Q: The target is a PqqD family protein from Calditrichota bacterium.

Target sequence: MHYNLDRLKNFVISDTGFIFDPSTGEILNTNEVGCDILRCLQEGITDIDDIKQRILEKYDVDERTADKDIREFIPVLINLGLISMEDS

Starting minibinder: MLSKEELLERMERLFEAFAKVMEENGIYGGIVRYRPSDTEEIYPPEVRAKLRKIQDEIINTYKEIKKAQ

The two are predicted to dock like this:
Amino acid sequence: MHYNLDRLKNFVISDTGFIFDPSTGEILNTNEVGCDILRCLQEGITDIDDIKQRILEKYDVDERTADKDIREFIPVLINLGLISMEDS
Amino acid sequence: MLSKEELLERMERLFEAFAKVMEENGIYGGIVRYRPSDTEEIYPPEVRAKLRKIQDEIINTYKEIKKAQ
Repeated sequence: MHYNLDRLKNFVISDTGFIFDPSTGEILNTNEVGCDILRCLQEGITDIDDIKQRILEKYDVDERTADKDIREFIPVLINLGLISMEDS
Repeated sequence: MLSKEELLERMERLFEAFAKVMEENGIYGGIVRYRPSDTEEIYPPEVRAKLRKIQDEIINTYKEIKKAQ
């Protein structure tokens, strides 16, 4: 599974749950976990298990919750047009 | 003229100010549009004005950071 992440390159991700899109001036209000998922994506980390391990290391959540949060957040990003899915 | 480090610190303060406006008004999650249409607008005018002012400052600070590179 491959994603087109080009739009995320320039996003400014805050420490407090906000992501600034400099191309539109718009701000996504999410949470610290959402910001960390986006940081993973900016670094090119798209494997859900790798993202999950980073979340589990930082947050006091169980593995099932982390997995669900990541799998639910990715479609939100796609629906907002912030990333897109590419065929591999 | 501010240094790149000073501009980055200003950016963080602007995000903190944005967060405070959102929290004070019970707003959690979603996209805060820059130029919503009348039918897209979901915030009271005074809240919109506060958010827009901070968005403008964030945009200007971002532009200054790009120039400092």

A: All structures and binding effects discussed here are computed predictions, not measurements.

Q: What does the first step, A19→E/M22→S/I59→L, do to the binder?

A: It gives a much poorer predicted binder. Originally, A19 and M22 in helix 1 rest against target F18, and I59 in helix 2 meets target F20 and G25. The variant cannot be placed reliably, perhaps because polar side chains cover an aromatic ring poorly.

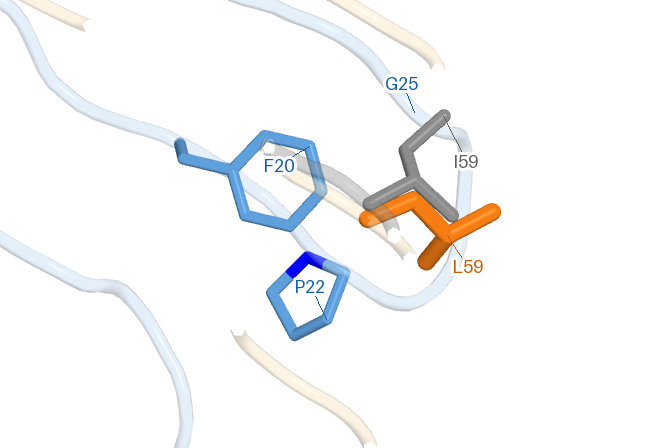
I59→L near target F20, P22 and G25, with the old side chain gray, the new one orange and target residues blue. In every panel, a dashed line is a polar contact in that particular model; the text counts only contacts that most of the models share.

Q: What about F18→Q/I27→L/G30→I?

A: The calculation strongly disfavors it and finds no dependable binding mode. Binder F18 normally lies against target F18 and I27, a nonpolar surface that glutamine probably suits less well. In the binder's loop, I27 only grazes target N29, while G30 forms a backbone hydrogen bond with it.

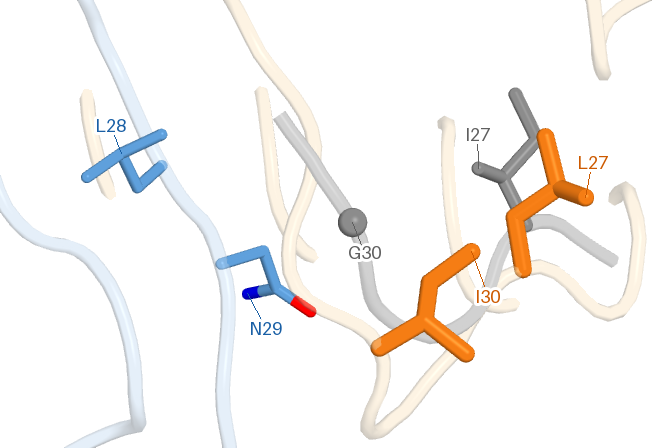
G30→I and I27→L beside target L28 and N29.

Q: And E12→L/F18→W/G29→M/I59→V?

A: This is expected to be a weaker binder. It removes the binder's E12 charge from near target D15, which should ease repulsion, but also resizes side chains touching target F18, I27 and F20. The new arrangement is too uncertain to reveal a cause.

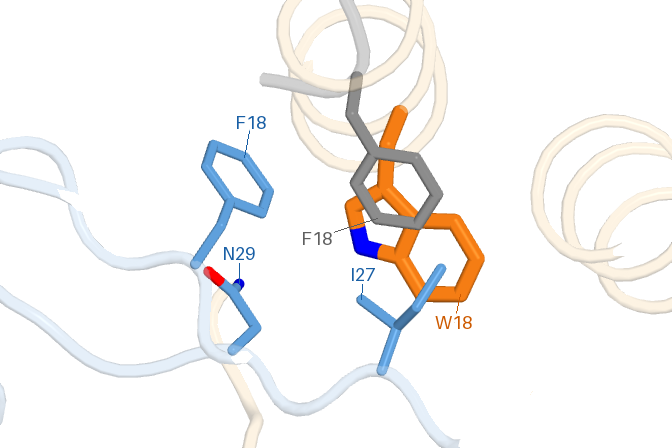
F18→W with target F18, I27 and N29.

Q: How does Y28→Q/I31→V/Y34→K/Y62→T fare?

A: It underperforms badly in silico. Beforehand, binder I31 touches target E26 and L80, Y34 meets target G25, and Y62 covers target V12, F20 and P22. No trustworthy complex emerges afterward, possibly because so much aromatic and nonpolar surface is gone.

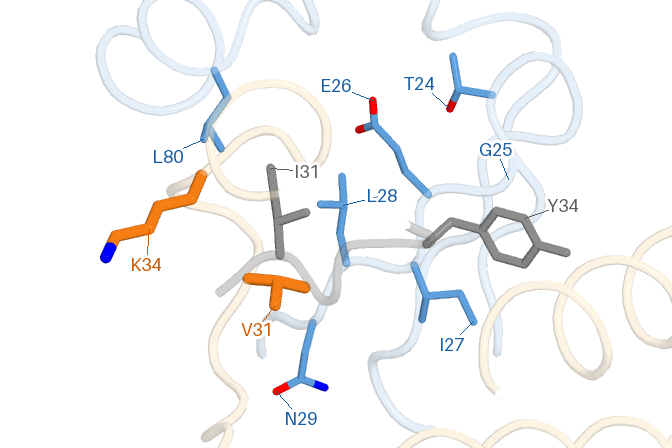
I31→V and Y34→K near target residues T24 to N29 and L80.

Q: What comes of F15→M/F18→L/Y34→R/I58→M?

A: It is predicted to be highly deleterious, so the starting sequence remains the working design. The binder's F15 and F18 rings cover the target's strand surface around V12, F18, F20 and I27. Flexible replacements may fit less well together, but their contacts cannot be assigned.

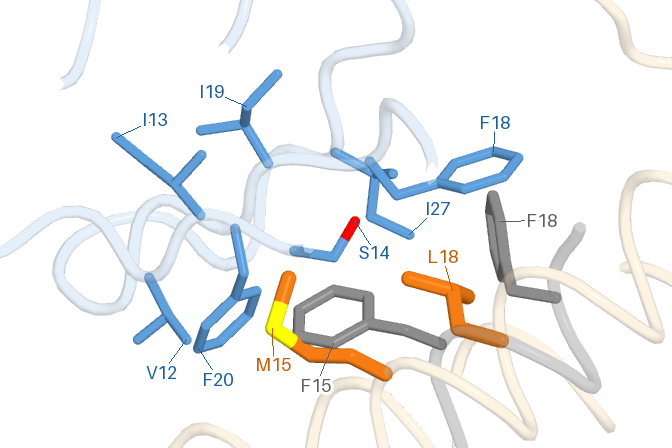
F15→M and F18→L facing target V12, F18, F20 and I27.

Q: And F15→L/Q55→N/I58→L?

A: This is a better predicted binder and becomes the working design. Binder L15 keeps phenylalanine's contacts with target V12, S14, F18 and F20 and adds I19. Binder N55 preserves the hydrogen bond to the backbone of target G25, and L58 reaches target I27 as well as F20.

The binder also shifts, bringing its M11 against target V12 and F20, while its G30 loses the bond to target N29. Smaller side chains at 15 and 55 may let the helices settle differently, though no mutation can be credited alone.

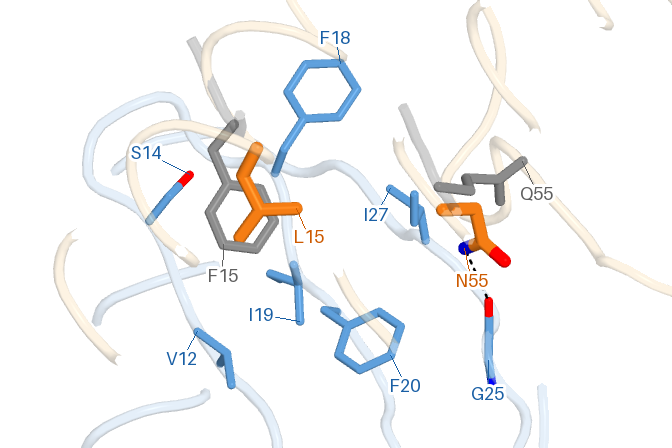
F15→L and Q55→N with target V12, F18, I19, F20, G25 and I27.

Q: What does K4→L/G30→D/I31→M/R33→A do?

A: It is favored by the calculation, and all four mutations carry forward. Binder I31 touches target L80, whereas M31 reaches target L28, F73, L77 and L80, keeping a backbone hydrogen bond with N29. Long, flexible methionine plausibly fits this hydrophobic patch between strand and helix better.

Binder A33 gives up arginine's contacts with target F18 and N29 but retains the backbone bond to target I27. Binder L4 and D30 make no lasting contact, and individual contributions remain unresolved.

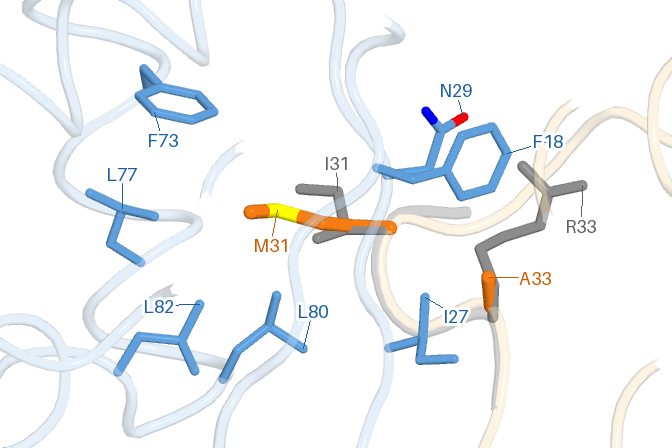
I31→M and R33→A with target I27, N29, F73, L77 and L80.

Q: What happens with Y34→E/L58→Q/I59→V?

A: The result is expected to be a much weaker binder, with no reliable placement. In the working design, Y34 and L58 lie against target I27, and L58 and I59 against target F20. Burying a charge and an amide there is probably costly.

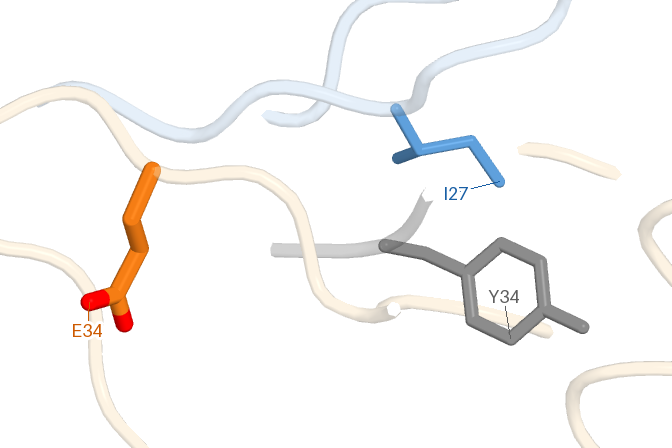
Y34→E beside target I27, with the variant overlaid on the earlier design's pose.

Q: How about L15→F/A19→G/V32→I/A33→R?

A: It underperforms the working design in silico. Binder F15 retains leucine's partners, but G19 loses alanine's contact with target T16 and only brushes target F18. Binder R33 gains a salt bridge to target E26, yet sits near the positive target R7 and lacks the backbone bond to target I27. Those costs may outweigh the gain.

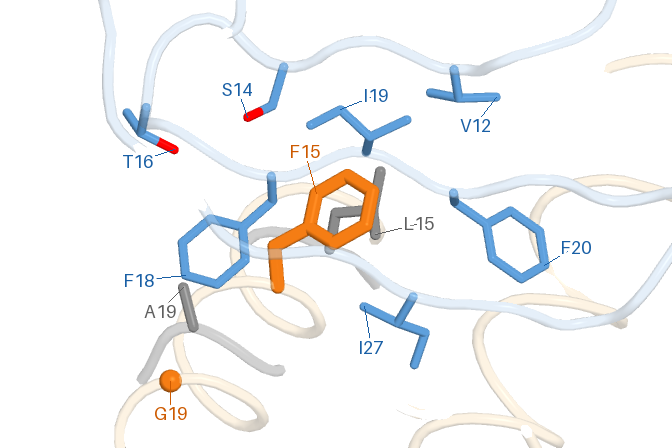
L15→F and A19→G against target V12, S14, T16, F18 and F20.

Q: And F18→K/Y34→F/Y62→F?

A: This step is strongly disfavored by the calculation. Lysine puts a charge where the binder covers target F18 and I27, while the tyrosines, which touch target I27, F20 and P22, lose their hydroxyls. The charge is a plausible culprit, but there is no credible pose to confirm it.

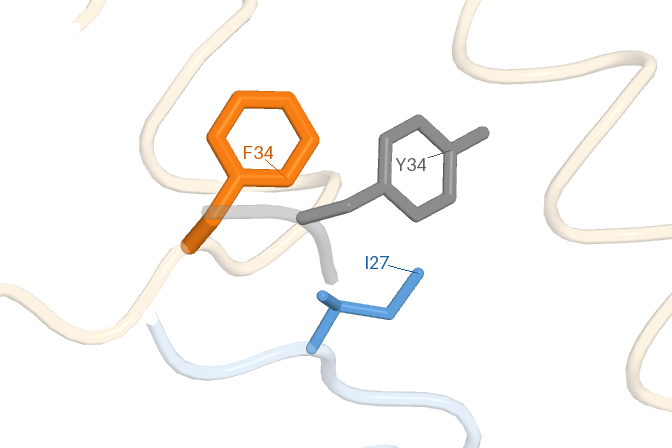
Y34→F next to target I27.

Q: What is the effect of M31→E/P36→S/L58→I?

A: It is predicted to be deleterious. Binder E31 holds none of methionine's contacts, consistent with a charge avoiding a hydrophobic patch. The binder moves, and although its S36 hydrogen-bonds to target I27, its M11 and L15 both leave target F20.

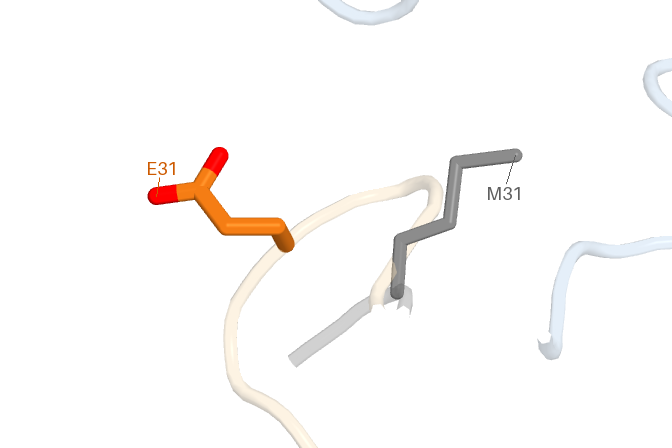
M31→E, with the old binder overlaid on the new pose and no target residue near enough to draw.

Q: Where does L15→F/Y28→P/M31→I/A33→R lead?

A: To a far poorer predicted binder. Binder I31 keeps target L28 but loses F73, L77, L80 and the backbone bond to N29. Binder R33 again pairs with target E26 near R7, without bonding to target I27. Since binder F15 keeps the same partners and P28 has no steady ones, looser anchoring at 31 and 33 seems a likely cause.

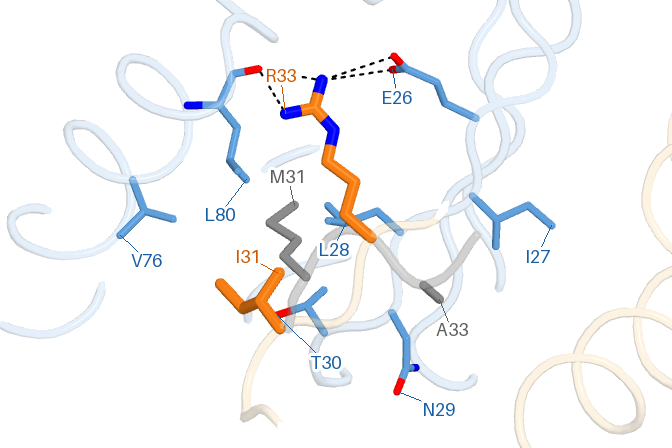
M31→I and A33→R near target E26, I27, L28, N29 and L80.

Q: What about F18→Y/Y34→F/L58→I?

A: It underperforms severely in silico. Binder Y18 and I58 keep their neighbors, but residue 34 moves its backbone bond from target I27 to N29, and binder M11 and L15 lose target F20. Even conservative mutations can apparently slide the loop along the target's strand.

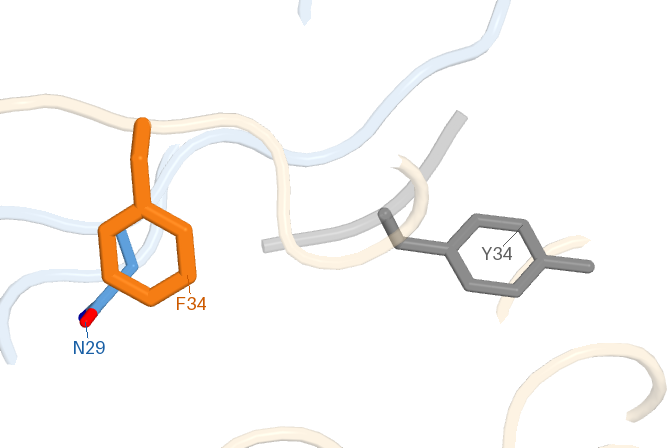
Y34→F beside target N29, with the old binder overlaid on the new pose.

Q: And E12→H/Y34→H/R35→K?

A: The calculation disfavors it. Binder K35 preserves the salt bridge to target E26, and H12 touches target V12 instead of S14. Binder H34, however, bonds to target N29 rather than I27, and M31 loses target L28 and N29, suggesting a similar slip.

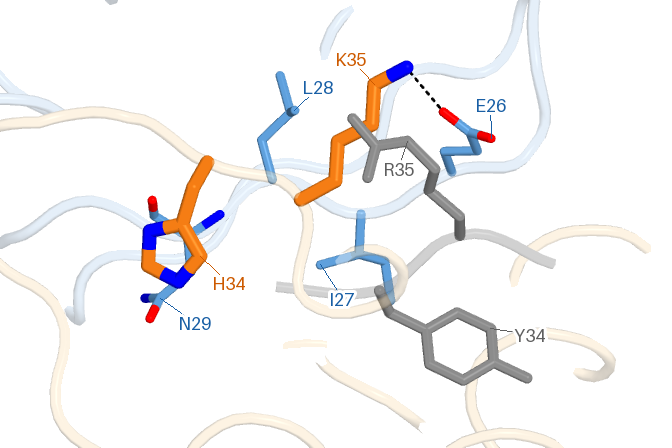
Y34→H and R35→K along target E26 to N29, with the old binder overlaid on the new pose.

Q: How does M11→L/F18→Y/L58→I do?

A: It is expected to be a far weaker binder. The replaced residues together cover target V12, F18, F20 and I27. That surface may be sensitive to altered branching or an added hydroxyl, but the variant's position is too uncertain to tell.

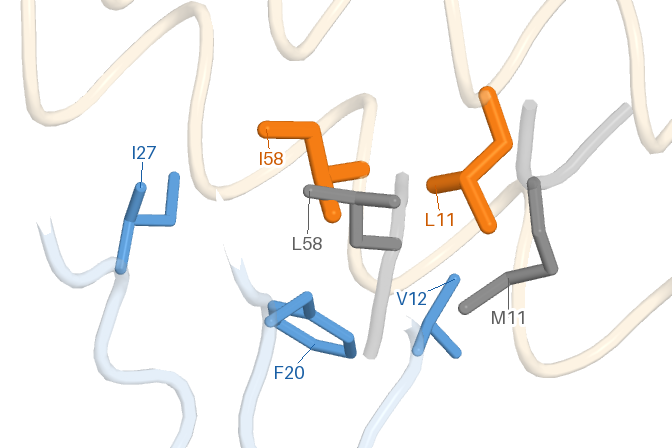
L58→I and M11→L with target V12, F20 and I27.

Q: What does L15→F/M31→V/L58→I give?

A: A much poorer predicted binder. Binder F15 loses target V12 and S14, I58 loses target I27, and M11 parts from target V12 and F20. Binder V31 touches target L28, F73 and V76 but misses L77 and L80. All these replacements are hydrophobic, so shape and reach probably matter.

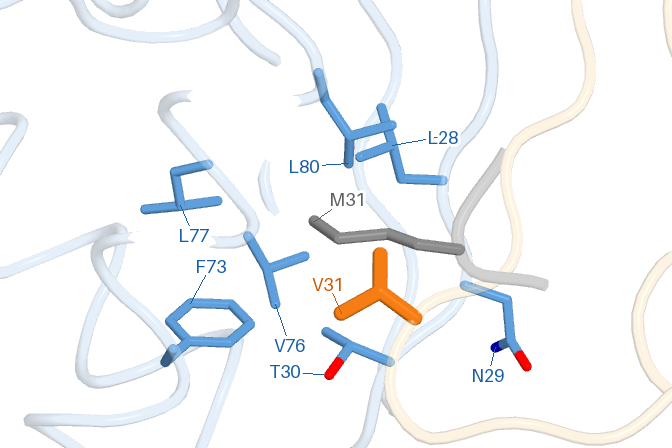
M31→V with target L28, F73, V76, L77 and L80.

Q: Which design comes out best overall?

A: The working design carrying K4→L/F15→L/G30→D/I31→M/R33→A/Q55→N/I58→L. It is expected to be a much stronger binder than the start, and its interface is modelled with confidence.

Final sequence: MLSLEELLERMERLLEAFAKVMEENGIYGDMVAYRPSDTEEIYPPEVRAKLRKINDELINTYKEIKKAQ

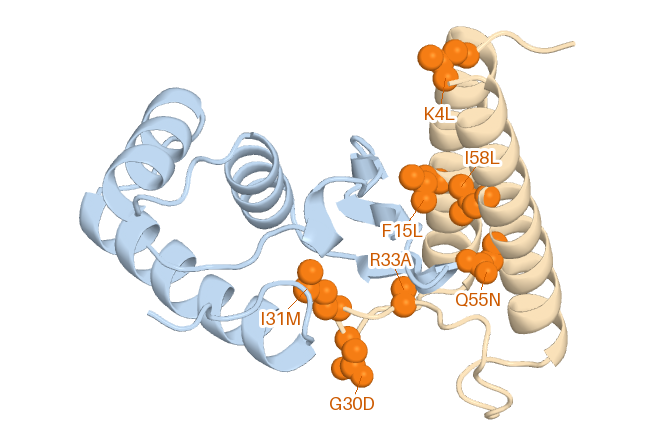
The final complex, with the target pale blue, the binder pale orange and side chains that differ from the start as orange spheres.

Q: So what does this target want from a binder?

A: The predictions favor nonpolar cover over target V12, F18, F20 and I27. The binder supplies M11, L15, F18, A19 and M22 from helix 1 and L58, I59 and Y62 from helix 2, while its N55 amide bonds to the backbone of target G25.

In the binder's loop, they favor a long hydrophobic M31 reaching target L28, F73, L77 and L80, a small A33 and a tyrosine at 34 pairing with the backbone of target I27, and a positive residue at 35 beside target E26.

They disfavor designs with polar or charged groups on the hydrophobic patches, beta-branched residues at binder positions 31 or 58, or replacements for binder F18 or Y34. Because every step combines mutations, these single-position preferences remain inferences.